# Side-chain changes in a minibinder against the bactofilin CcmA

The target was CcmA from Cupriavidus, a cytoskeletal protein of the bactofilin family.

Target sequence: MFSKKKGLSIDTLIGADAVIVGDVTFAGGLRLDGRVRGNVTGTEGKPSMLVLSEKAVIEGEVRVGHLILNGSVTGPVHAAELLELQPNARVYGEVHYAALEMHQGALVEGRLVPLAQGEPKALPNLSAPAAVAAELVEADRKDVSQPDAPEAA

Starting minibinder, 87 residues: MIASLFDADGNELASTRSDPDEDGNYSVTFTDDDGDPIFEVEMTKDADDPNGYSVRLQALPGKDYRFLVDHYFADGEFTLEIYILEQ

The site centred on the target's β-strands between Y97 and P114, where hydrophobic residues are interspersed with polar and charged ones, ahead of a long C-terminal tail. All structures and binding effects described here were computed, not measured. Each candidate was made from, and compared with, the working design, meaning the best design up to that point.

## F67I

Binder F67, in strand 6, had no assignable contacts because the starting design could not be placed reliably on CcmA. With isoleucine there, the candidate was predicted to bind more weakly and was dropped. It also lacked a reliable pose, leaving the difference unexplained.

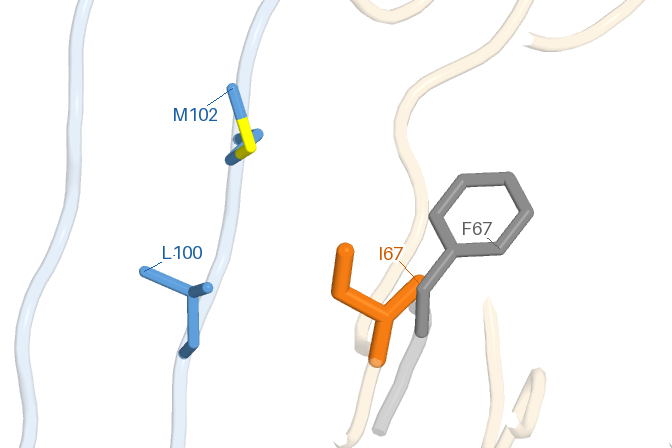
F67I near target L100 and M102, with the old binder laid onto the new pose (old side chain gray, new orange, target residues blue). In every panel, a dashed line is a polar contact in that particular model; the text follows the consensus of the predictions, so the two can differ.

## D70N and Y72W

Two other strand 6 residues, likewise without known contacts, were changed together: D70 to asparagine and Y72 to tryptophan. The candidate was predicted to bind more tightly and became the working design. A defined pose emerged, although N70 only grazed target Y97, L115 and K121, and W72 made no lasting contact. Removing a negative charge may have helped, but neither change was tested alone.

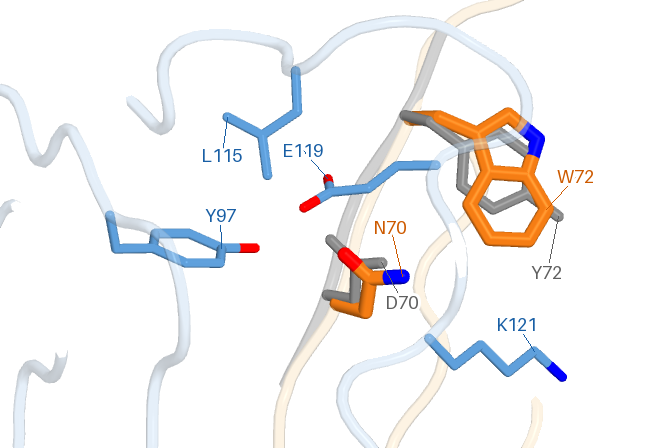
D70N and Y72W with target Y97, L115, E119 and K121.

## A59V

Binder A59, in strand 5, rested against target M102 and Q104 and formed backbone hydrogen bonds with G105 and A106. The valine candidate was predicted to bind more weakly and was discarded. Its placement became uncertain, suggesting too little room for a branched side chain.

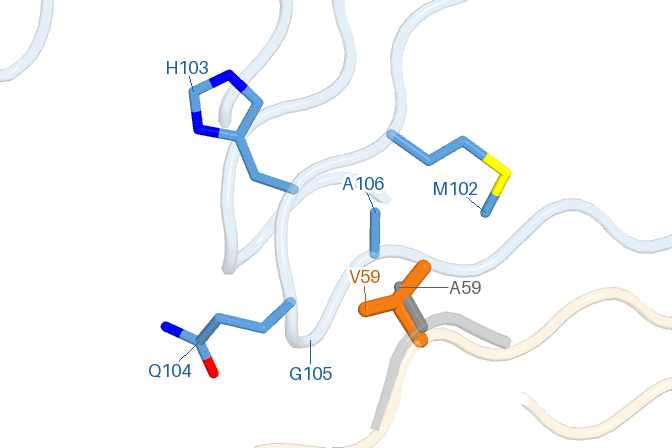
A59V laid onto the earlier pose, beside target M102 to A106.

## V55L and A59S

Serine at the same position was combined with V55L, also in strand 5, where valine had touched target L112 and paired with the backbone of G110. This candidate was predicted to bind far more weakly and was rejected. No dependable pose remained; either enlargement could have disturbed the strand pairing.

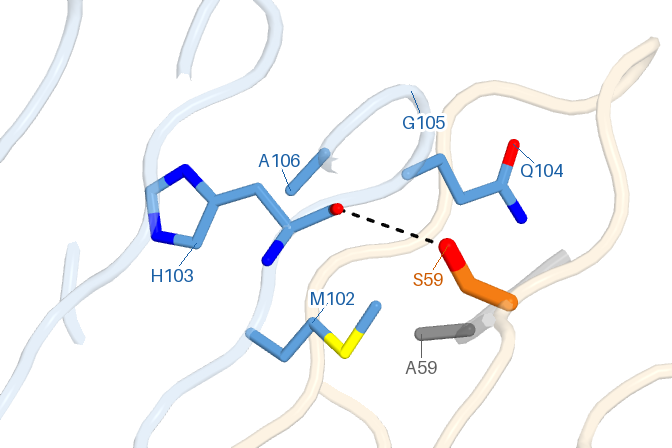
A59S beside target M102 to A106.

## F39M

Methionine replaced binder F39, which lay against target M102 from strand 4. Predicted binding was weaker, so phenylalanine stayed. The complex was no longer well defined, perhaps because a flexible chain supported M102 less well than a rigid ring.

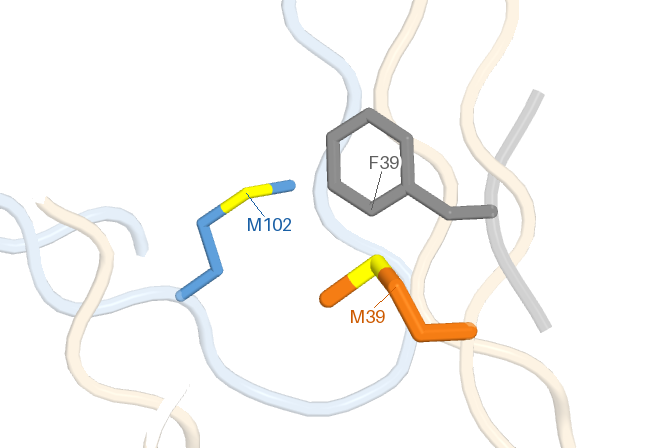
F39M beside target M102.

## V55L and A59N

V55L, next to target L112, was now paired with asparagine at binder position 59, next to target M102 and Q104. The candidate was predicted to bind far more weakly and was set aside. It had no trustworthy pose. Crowding was again plausible, though the two changes could not be separated.

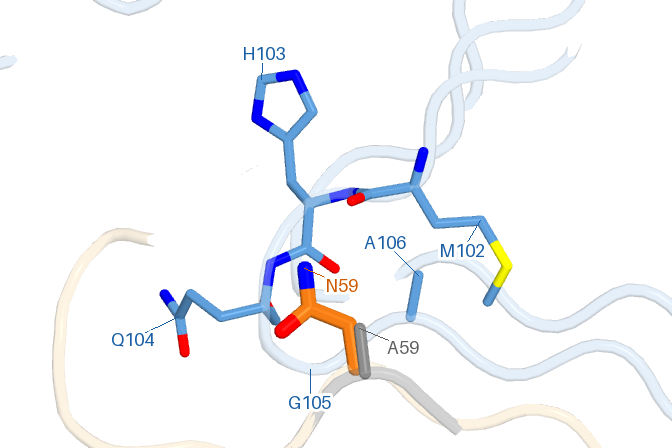
A59N laid onto the earlier pose, beside target M102 to A106.

## F67Y

Binder F67, whose backbone now hydrogen-bonded to that of target M102, was changed to tyrosine. The resulting design was predicted to bind more tightly and was carried forward. Y67 kept the backbone bond, while the pose shifted and binder A59 lost contact with M102. The added hydroxyl had no evident partner, so the contacts did not explain the gain.

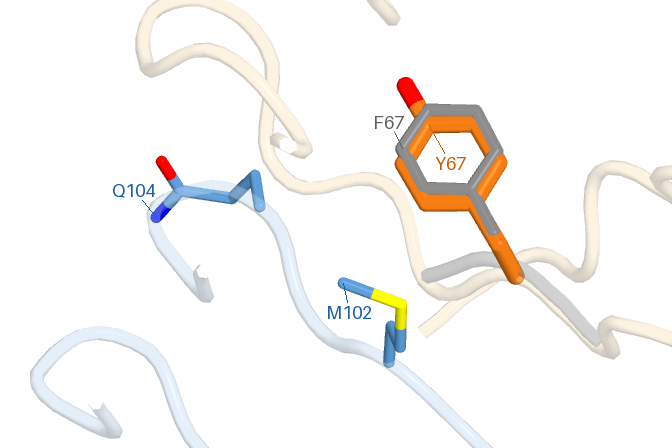
F67Y with target M102 and Q104.

## A59W

Tryptophan replaced binder A59, which still touched target Q104 and bonded to the backbone of G105 and A106. Binding was predicted to be far weaker, and alanine was retained. The binder could no longer be placed reliably, as with every larger residue tried here, consistent with tight space between the paired backbones.

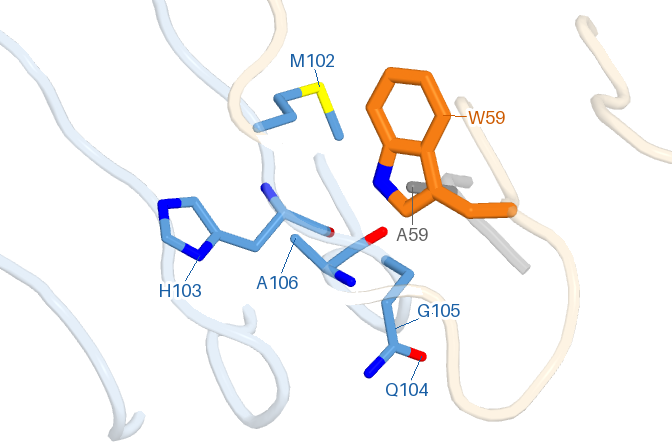
A59W laid onto the earlier pose, beside target M102 to A106.

## H71D

Binder H71, in strand 6, lay against target Y97, L112, V113 and P114, hydrogen-bonding to Y97 and the L112 backbone. With aspartate instead, the candidate was predicted to bind more tightly and became the working design. D71 kept the bonds to Y97 and the packing with L112 and P114. In the shifted pose, binder S54 gained a hydrogen bond to the target backbone at G110, as did binder Q58 at G105 and A106. The smaller residue may have let the binder settle more closely elsewhere.

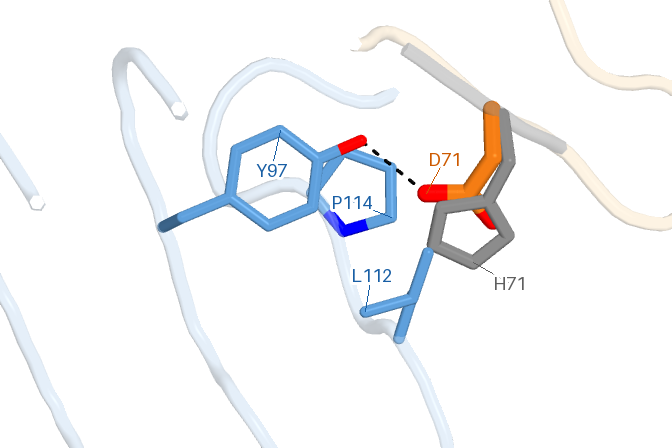
H71D with target Y97, L112 and P114.

## Y65F and E81K

Y65F removed the hydroxyl from a binder loop residue that paired with the backbone of target Q104, while E81K reversed a strand 7 charge with no persistent target contact. The candidate was predicted to bind far more weakly, and neither change was kept. Its pose was unresolved, and the earlier contacts offered no clear cause.

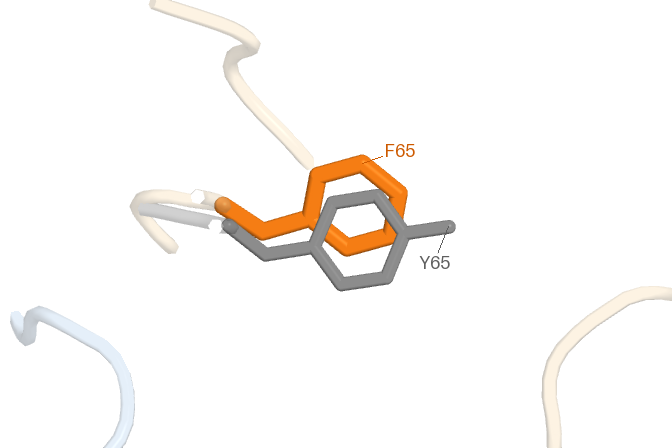
Y65F laid onto the earlier pose, with no target residue close enough to draw.

## L85K and E86W

Near the binder's C-terminus, L85 touched target E101 and E86 had no stable target partner. With lysine and tryptophan in their respective places, predicted binding was about the same, and the working design stood. The pose shifted, K85 formed a salt bridge with E101, and binder L68 also reached E101, while W86 stayed unengaged. The new charge pair may merely have offset the lost leucine packing.

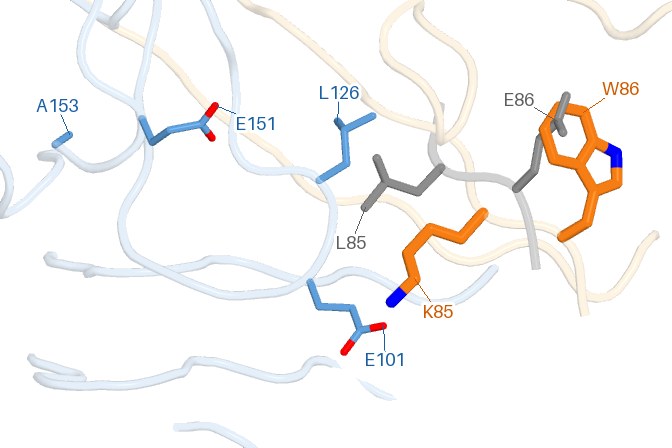
L85K and E86W with target E101, L126, E151 and A153.

## Y67I

Isoleucine replaced binder Y67, the backbone partner of target M102. This candidate was predicted to bind far more weakly and was abandoned. It had no credible placement. Since isoleucine can make the same backbone bonds, this result and F67I suggested that the aromatic ring mattered.

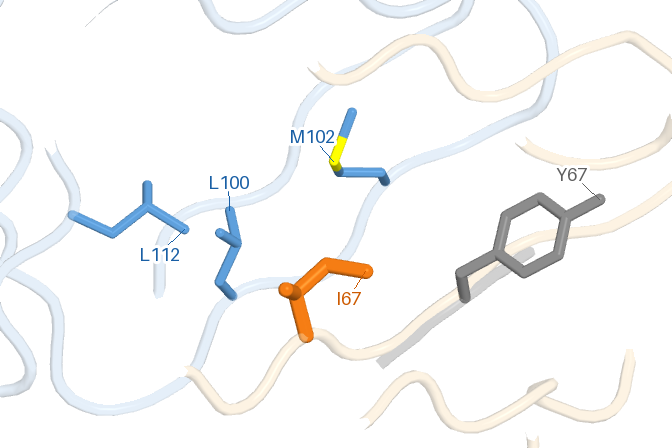
Y67I laid onto the earlier pose, with target L100, M102 and L112.

## N70H

Binder N70, which only brushed target Y97, was changed to histidine. The candidate was predicted to bind about as tightly and was not adopted. Despite a shift in pose, H70 just skimmed Y97 and P114, suggesting a peripheral position.

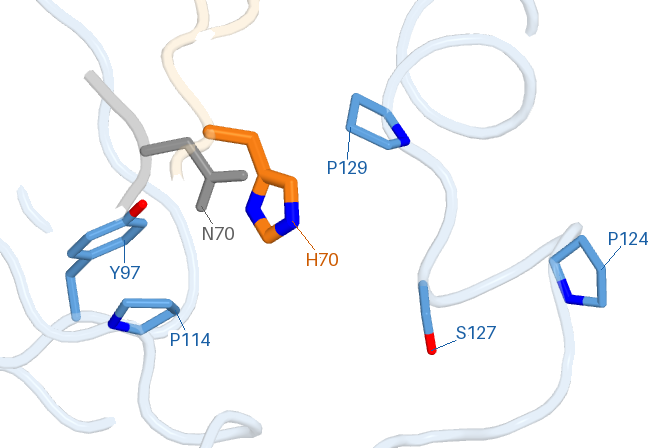
N70H with target Y97, P114, P124, S127 and P129.

## M1G and S15F

Glycine replaced the binder's terminal M1, and phenylalanine replaced S15 in strand 2; neither old residue had consistently touched CcmA. The candidate was predicted to bind far more tightly, and both changes entered the working design.

G1 remained unengaged, but F15 lay against R141, K142 and D143 in the target's tail and formed backbone hydrogen bonds with K142 and V144. Binder E12 gained a salt bridge to R141 and a backbone hydrogen bond to K142, and binder A3 gained one to R141. As the pose shifted, binder Y53 lost its contact with target R111, and binder S54 its bond to G110. The ring probably gave the tail a surface to lie along, although its effect was not isolated from M1G.

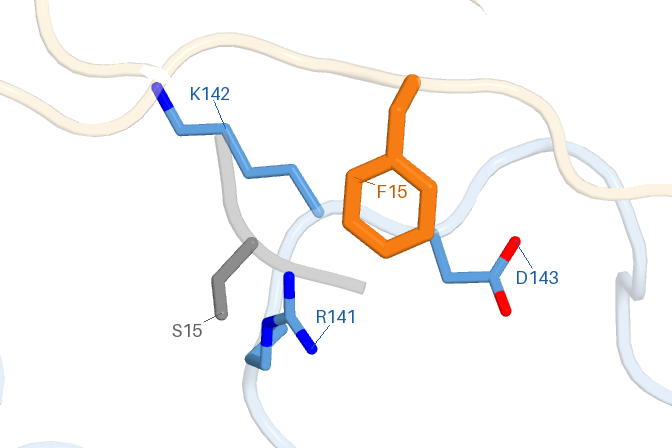
S15F with target R141, K142 and D143.

## R66F and Y67N

In strand 6, binder R66 formed a salt bridge with target E101 and touched H103, while binder Y67 paired with target M102. With phenylalanine and asparagine at these respective positions, the candidate was predicted to bind far more weakly and was rejected. No reliable pose survived. Losing the ring at 67 was a plausible cause, given Y67I, but R66F could have contributed.

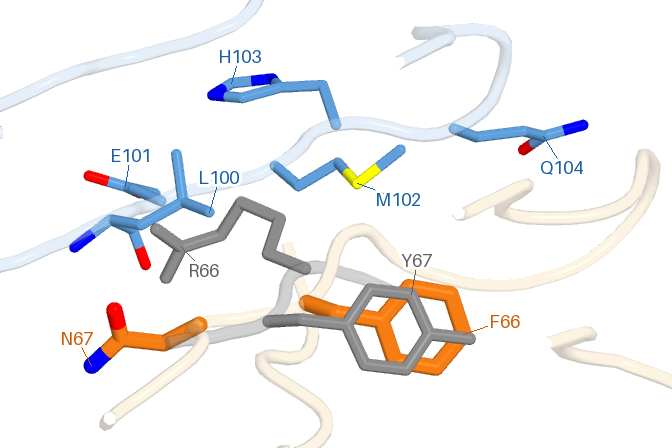
R66F and Y67N beside target L100 to Q104.

## R66E

Binder R66, the partner of target E101 and H103, was changed alone to glutamate. Predicted binding was essentially unchanged, and arginine stayed. E66 still touched H103 but put a like charge near E101. Binder E12 gained packing against target R141 and lost its backbone bond to K142. The salt bridge at 66 therefore appeared dispensable.

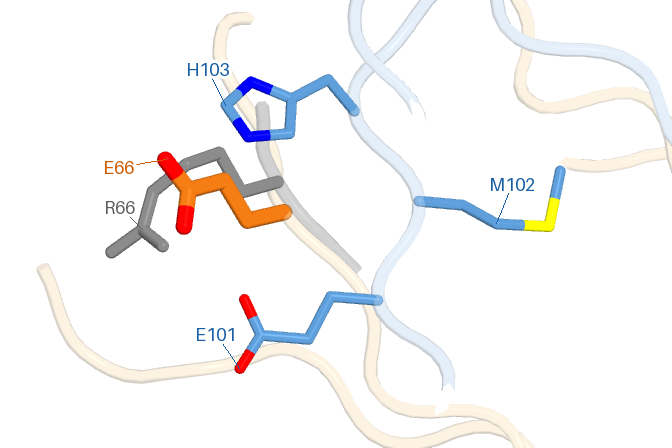
R66E with target E101, M102 and H103.

## The design with M1G, S15F, F67Y, D70N, H71D and Y72W

The best design overall carried these changes. It had a confidently modelled interface and was predicted to bind far more tightly than the starting design.

Final sequence: GIASLFDADGNELAFTRSDPDEDGNYSVTFTDDDGDPIFEVEMTKDADDPNGYSVRLQALPGKDYRYLVNDWFADGEFTLEIYILEQ

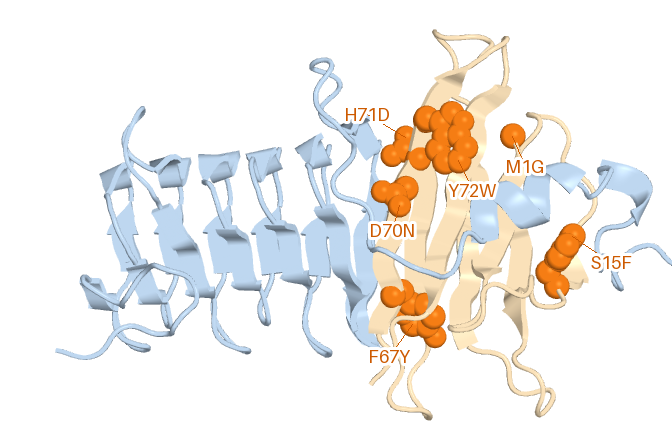
The final complex, with the target pale blue, the binder pale orange and side chains that differ from the start as orange spheres.

The predictions favored a binder that paired backbones with CcmA: V55, L57 and A59 along target G105 to G110, and Y65, Y67 and V69 along target L100 to Q104. Hydrophobic binder residues F39, V55, L57 and V69 covered target L100, M102 and L112. The preferred side chains were alanine at 59, phenylalanine at 39, an aromatic ring at 67, especially tyrosine, and aspartate over histidine at 71. Phenylalanine at 15, introduced with G1, accompanied a further interface with the target's tail.

The predictions disfavored enlarging residue 59, removing the rings at 39 or 67, the combinations containing V55L, and Y65F with E81K. Gaining or losing a salt bridge to target E101 made little computed difference, suggesting that a close fit along the paired strands mattered more than charge at that spot.